# Substitutions in a minibinder against RelE

The target is the addiction module toxin RelE from Alphaproteobacteria.

Target sequence: MKSASLITVVETAPYLADAVQLMDEAERIEVVNTIAADPQAGDVIPGTGGLRKVRIPLKGRGKRGGARLITFFHDADMPVFLIAVYAKNVQGDLDTRQRKAATALTTAIRAQFGR

Starting minibinder: MRIIDRDGDVLIQFEFDFESGDEPHEIYVYVFVSREEAERKAERFERRWERLLERLEREGLSYSEVALEAAAFFEEEAEEEE

Computed backbone of the complex, before any changes:
């Protein structure tokens, strides 16, 4: 009965704007592979309508250790969406503008899928 | 549409580039399929992709509408093969 084992992943426009500054193409595809294999990775961010924060490594960044990836995953019948990414040493959490933009995007996505 | 090889399967990358309000918009949608399935369905994927692009240009779809159309395209992947 099962045909595909991995979930569809979407790199959104705001995510791409940040991601190309932090990662080369090979690194971006590795993130896609990682999230497709474990779309519920990370912790739910309170007050955001279902966003999750995921720790990911960045190649060649010794002391930084990694970045934070923001995803939206609702259930297995929908794609998982990559919403934002930022370096750990630049930001500790999403700022107010980023939260509002992410919430607006996730609200639109949920409305489109009848959720 | 681009096909990216993986160990044991392939990753199909769909690139949607469109303009809304004089601003370019870009998303990538990644679908994981077996190498065998990708080879058998390549023409079908390409035709569905071309129709979606034509509709996006004609109708001027918003970002969320593009995401919905991409997801709907992959919902049809539940079509079974023998």
């Amino acid at each position: 009965m099962k045909s595909a084992s991995l979930i569809t992943v979407v790199e959104t426009a705001p995510y791409l704007a940040d991601a190309v500054q932090l990662m080369d193409e090979a690194e971006r595809i590795e993130v896609v592979n990682t999230i497709a294999a474990d779309p519920q990775a990370g912790d739910v961010i309170p007050g955001t309508g279902g966003l999750r924060k995921v720790r990911i490594p960045l190649k060649g960044r010794g002391k930084r250790g990694g970045a934070r990836l923001i995803t939206f995953f609702h259930d297995a019948d929908m794609p998982v969406f990559l919403i934002a990414v930022y370096a750990k040493n630049v930001q500790g959490d999403l700022d107010t503008r980023q939260r509002k933009a992410a919430t607006a995007l996730t609200t639109a996505i949920r409305a489109q899928f009848g959720r | 549409m681009r096909i990216i090889d993986r160990d044991g399967d392939v990753l199909i990358q769909f690139e949607f580039d469109f303009e809304s309000g004089d601003e370019p918009h870009e998303i990538y949608v990644y679908v994981f399929v077996s190498r065998e399935e990708a080879e058998r369905k390549a023409e079908r994927f390409e035709r569905r992709w071309e129709r979606l692009l034509e509709r996006l240009e004609r109708e001027g779809l918003s970002y969320s509408e593009v995401a919905l159309e991409a997801a709907a395209f992959f919902e049809e992947e539940a079509e079974e093969e023998e």

Nothing here has been measured in a lab: every structure and every effect on binding is a model's prediction.

## V29K+V31F+E75D

The predicted change in binding for V29K+V31F+E75D is a large decrease from the starting design, our first incumbent. V29, on the binder's third strand, originally rests against target V10, so lysine may bury a charge there. The mutant has no reliable pose, leaving that explanation a guess.

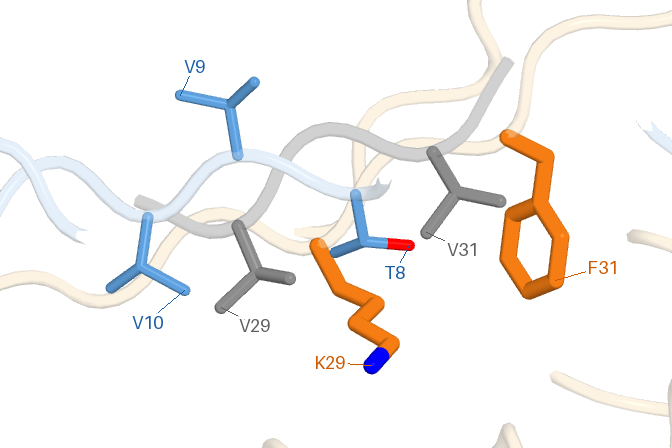
V29K and V31F laid onto the starting pose near target T8, V9 and V10, with old side chains gray, new ones orange and target residues blue. These views use one predicted model apiece and draw its polar contacts as dashes; the text goes by what most predictions agree on, which may be fewer bonds.

## D9H+E75K

All told, D9H+E75K is predicted to bind more weakly. Binder H9 settles against target L6, and K75 forms a salt bridge with target D77. Meanwhile, binder R6 switches from target N33 to E30, and binder Y30 stops packing against target V9. These mixed changes do not clearly explain the loss.

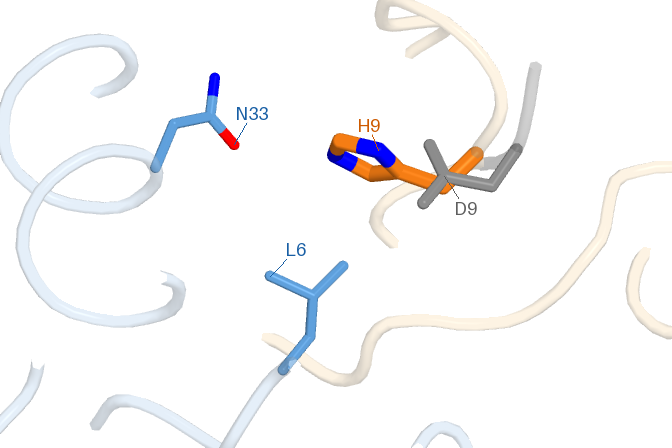
D9H beside target L6 and N33.

## Q13R+Y63S+E69R

Predictions class Q13R+Y63S+E69R as affinity-enhancing, and it becomes the incumbent. On the binder's second strand, R13 pairs with negatively charged target E25, where glutamine had no lasting contact. On its second helix, Y63S gives up packing against target T12 and L105, R69 stays off the target, and L68 gains target A108 and I109. The salt bridge may help, though no substitution is tested alone.

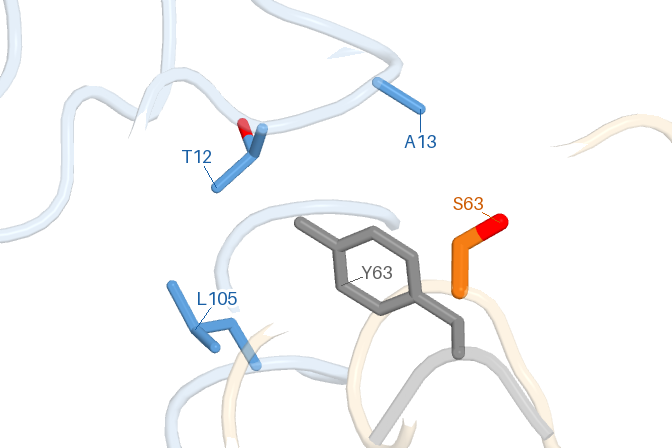
Y63S with target T12, A13 and L105.

## S64M+L68W

With S64M+L68W on the binder, predicted binding is down against the incumbent. M64 reaches target T12, P14 and L105, while W68 keeps leucine's partners and adds target F81. More contact brings no benefit here, perhaps because the bulk makes the helix sit less comfortably.

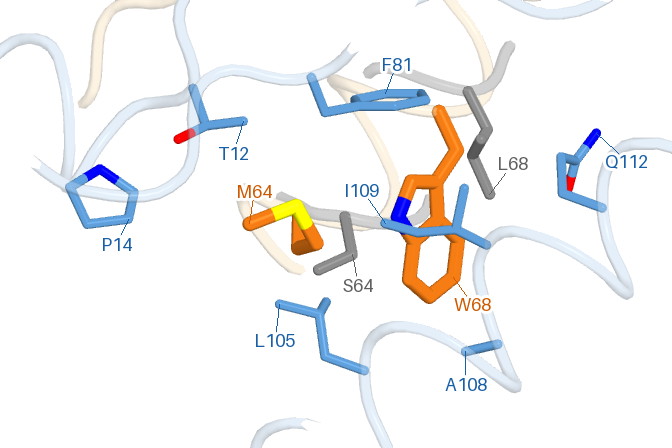
S64M and L68W among target T12, P14, F81, L105, A108, I109 and Q112.

## I27V+F32P

The I27V+F32P mutant is expected to bind less avidly than the incumbent. Binder V27 rests on target A13, while P32 keeps target L6 but exchanges A36 for I7 and T8. Proline lacks both an aromatic ring and a backbone NH, so it may suit this strand poorly.

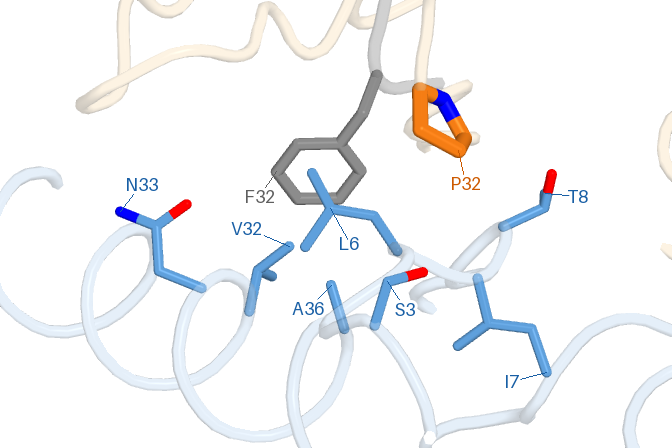
F32P near target L6, I7, T8 and A36.

## S64R+A71L

For S64R+A71L, the computed change in binding is a decrease. Binder R64 only grazes target A108. L71 reaches target F81 and F113, but binder L68 loses target I109, suggesting that extra bulk disturbs the helix's existing fit.

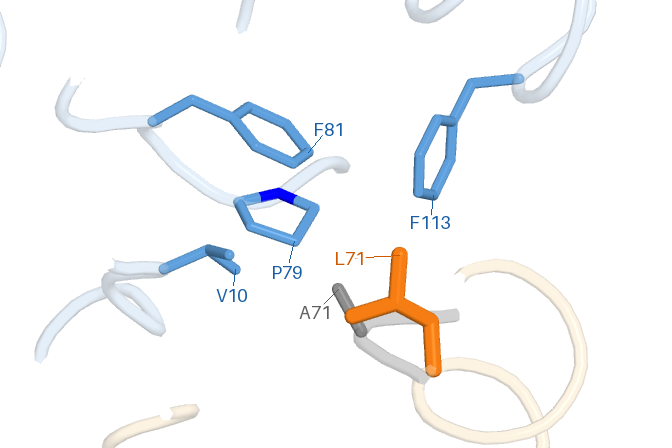
A71L with target V10, P79, F81 and F113.

## F32R+V33I

Overall, F32R+V33I is modelled as binding far more weakly. Binder R32 gains a backbone hydrogen bond to target I7 but gives up packing on L6, which binder I33 merely brushes. A charged side chain may be a poor replacement for phenylalanine on this nonpolar patch.

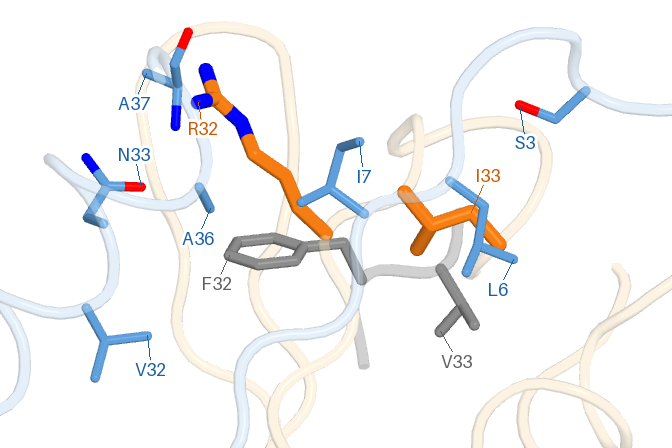
F32R and V33I near target L6, I7, A36 and A37.

## R13E+E75F

The R13E+E75F mutant is classed as sharply affinity-reducing in the predictions. No trustworthy pose emerges, but R13E replaces the salt-bridge partner of target E25 with a like charge, so repulsion is plausible. The role of binder F75 remains unclear.

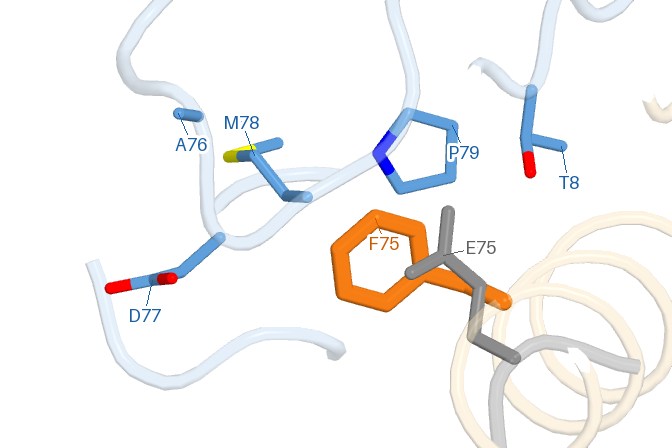
E75F with target T8, A76, D77, M78 and P79.

## Y30F+S64R

Putting Y30F+S64R on the binder sends computed binding far below the incumbent's. Binder Y30 hydrogen-bonds to target E11, and phenylalanine lacks the hydroxyl to do so. That could matter, but the mutant cannot be placed reliably, and S64R also appeared in an earlier loss.

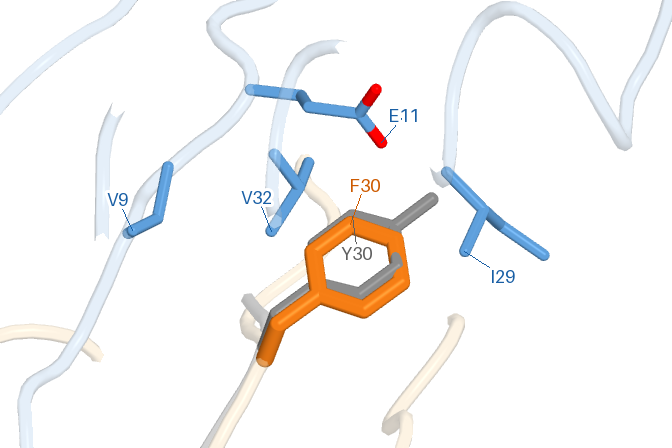
Y30F beside target V9, E11, I29 and V32.

## S34P+E75L

S34P+E75L is expected to bind about as well as the incumbent, which stays. P34, in a binder loop, remains off the interface. Binder E75 hardly reached target D77, whereas L75 lies against target M78, P79 and F113, yet this hydrophobic contact brings no net gain.

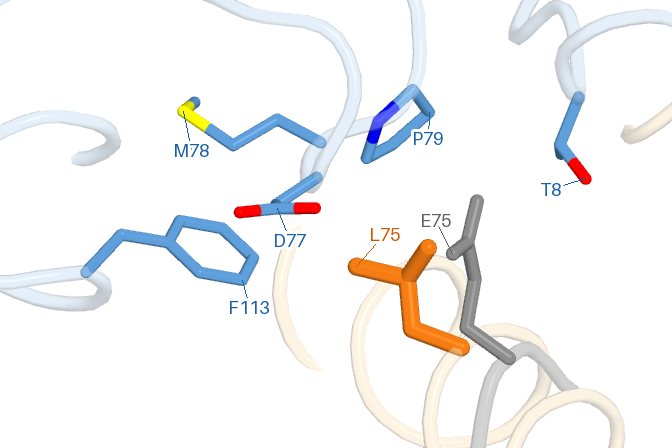
E75L among target T8, D77, M78, P79 and F113.

## A71G+E75K

The modelled change in binding for A71G+E75K is a large increase, making it the new incumbent. Binder K75 lies along target T8, D77, M78 and P79 and hydrogen-bonds to the backbone of target A76. A positive charge should suit the neighborhood of D77 better than glutamate does.

E75K lost earlier alongside D9H, however, so context seems to matter. Glycine at binder position 71, a helical turn away, may make room for lysine to settle in.

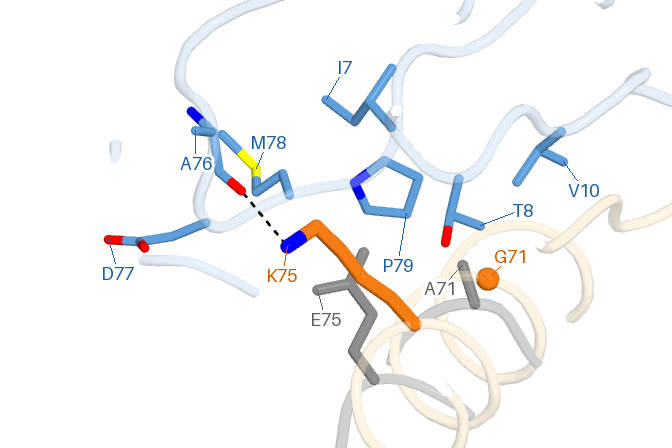
A71G and E75K with target T8, V10, A76, D77, M78 and P79.

## L11F+E37K+A67L

Taken together, L11F+E37K+A67L gives much weaker predicted binding. Binder F11 presses on target I29 and L67 on target T12, both previously light contacts, while K37 stays clear. The larger residues may displace their neighbors: binder I4, R6 and I27 lose their contacts with target I29, N33 and A13, respectively.

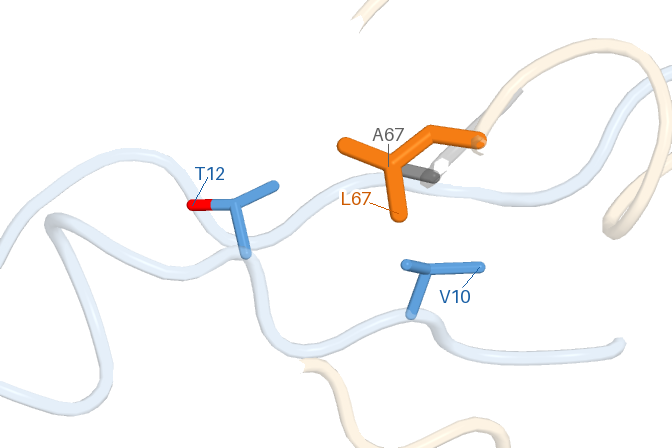
A67L beside target V10 and T12.

## G8D+D9H

G8D+D9H falls in the affinity-enhancing class by prediction and is carried forward. Binder D8 sits in a loop without a target partner. Where aspartate only skimmed target L6, H9 packs against it and hydrogen-bonds to target N33, while binder R6 leaves N33 for a salt bridge with target E30.

Histidine's polar ring seems suited to this mixed surface. Given its earlier loss, though, the gain may depend on D8 or the other substitutions now present.

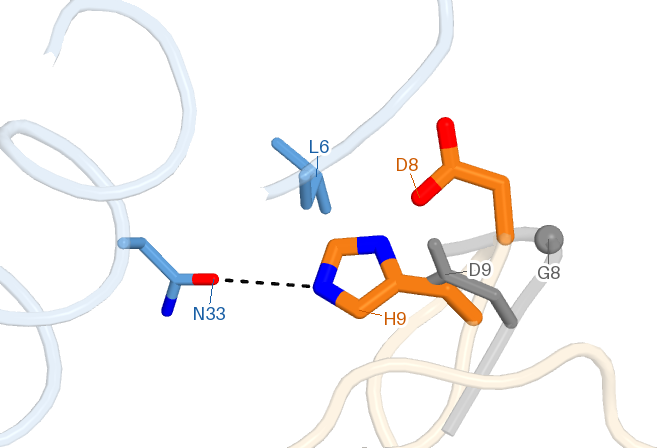
G8D and D9H near target L6 and N33.

## D17K+L68V+E79R

With D17K+L68V+E79R, modelled binding is down relative to the incumbent. Binder K17 and R79 have no stable target partners, and V68 keeps leucine's while adding target F81. The cost may lie farther away, as binder H9 and F32 both release target L6, and K75 loses target T8.

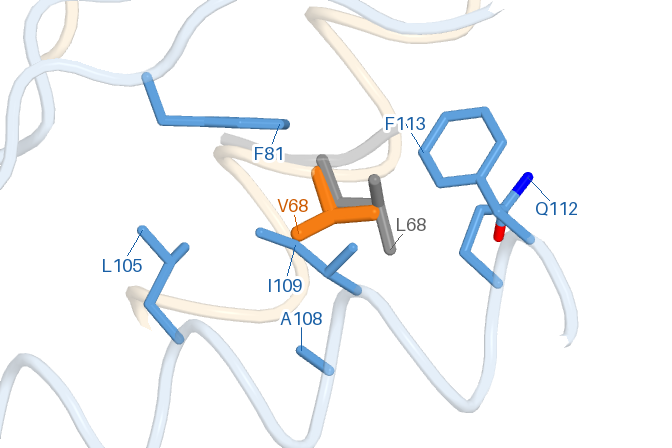
L68V among target F81, L105, A108, I109, Q112 and F113.

## L68V+A72Q

The L68V+A72Q mutant is predicted to bind about as avidly as the incumbent and is not kept. Binder V68 again covers leucine's patch, while Q72 hydrogen-bonds to the backbone of target D77 and meets target F113. Valine appears tolerable, at least in this pairing.

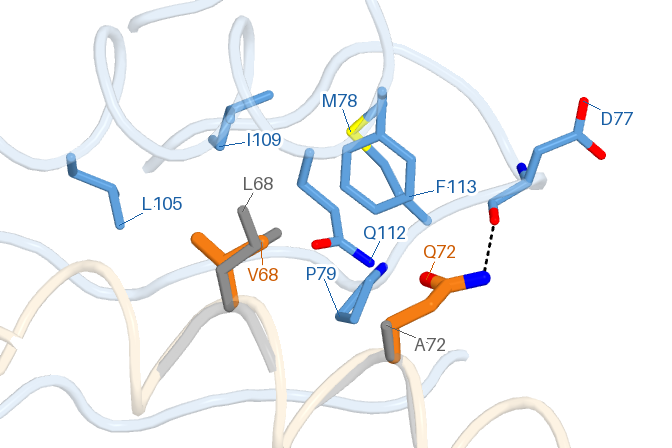
L68V and A72Q with target D77, I109, Q112 and F113.

## F32Y+S64N+A67I

For F32Y+S64N+A67I, the predicted binding change is a steep decrease. Binder N64 hydrogen-bonds to the backbone of target A104, and I67 meets target F81. Binder Y32 bonds to target N33, while H9 loses that bond and R6 loses its bridge to target E30. The added hydroxyl may be competing with an existing polar network.

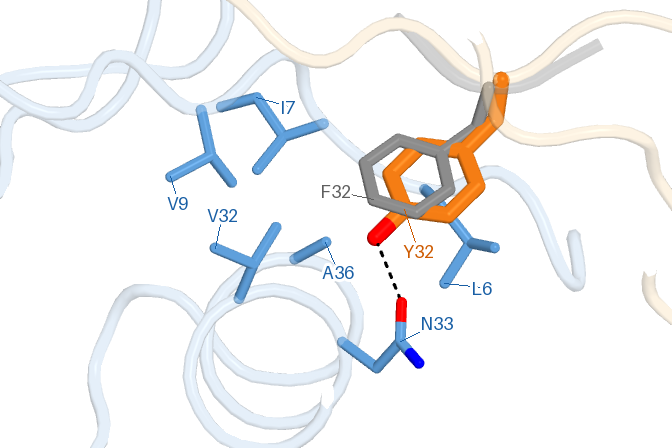
F32Y near target L6, V32, N33 and A36.

## V31F+F32Y+A67V

All told, V31F+F32Y+A67V is computed to bind more weakly than the incumbent. Binder F31 leans on target T8, Y32 again bonds to target N33, and V67 meets target L105. These contacts belong to a different pose, so the larger side chains may fit the original arrangement poorly.

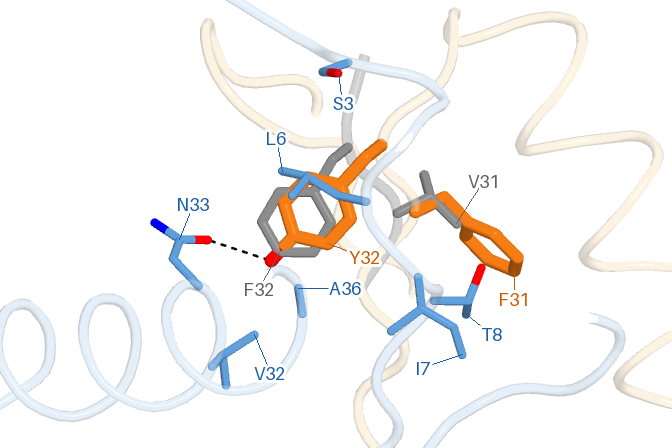
V31F and F32Y with target S3, L6, I7, T8, N33 and A36.

## The resulting design

The best design carries G8D+D9H+Q13R+Y63S+E69R+A71G+E75K and is predicted to bind far more strongly than the start, with a confidently modelled interface.

Final sequence: MRIIDRDDHVLIRFEFDFESGDEPHEIYVYVFVSREEAERKAERFERRWERLLERLEREGLSSSEVALRAGAFFKEEAEEEE

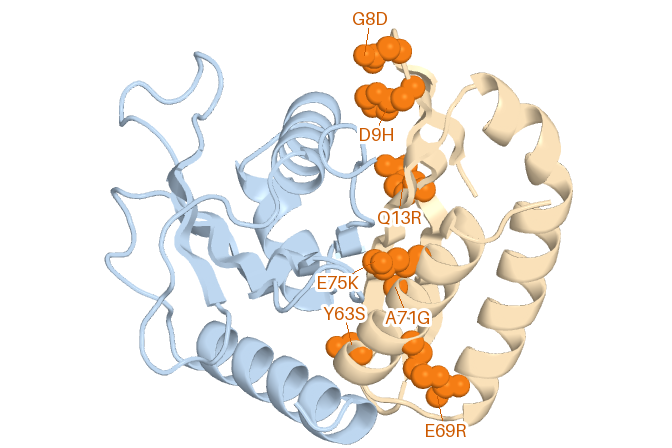
The whole final complex, with the target pale blue, the binder pale orange and side chains that differ from the start as orange spheres.

## What RelE wants from a binder

The predictions favor a strand that pairs with the target's backbone, joining binder E26, Y28 and Y30 to target A13, E11 and V9. Along it, they favor nonpolar V29 against target V10, the Y30 hydroxyl at target E11, and F32 over target L6, V32 and A36.

On the binder's other strands, positive R2 and R13 pair with target E25, and R6 with target E30. Binder I4 covers target I29, and H9 spans target L6 and N33. On the helix, the favored arrangement is a medium aliphatic residue at 68 against target A108, I109, Q112 and F113, plus lysine at 75, accompanied by glycine at 71, against the target loop from A76 to P79.

Because the substitutions come in groups, individual blame is uncertain. Still, the predictions argue against replacing binder V29, Y30 or F32, making position 13 acidic, or enlarging the small residues at 64, 67 and 71, even when doing so adds contacts.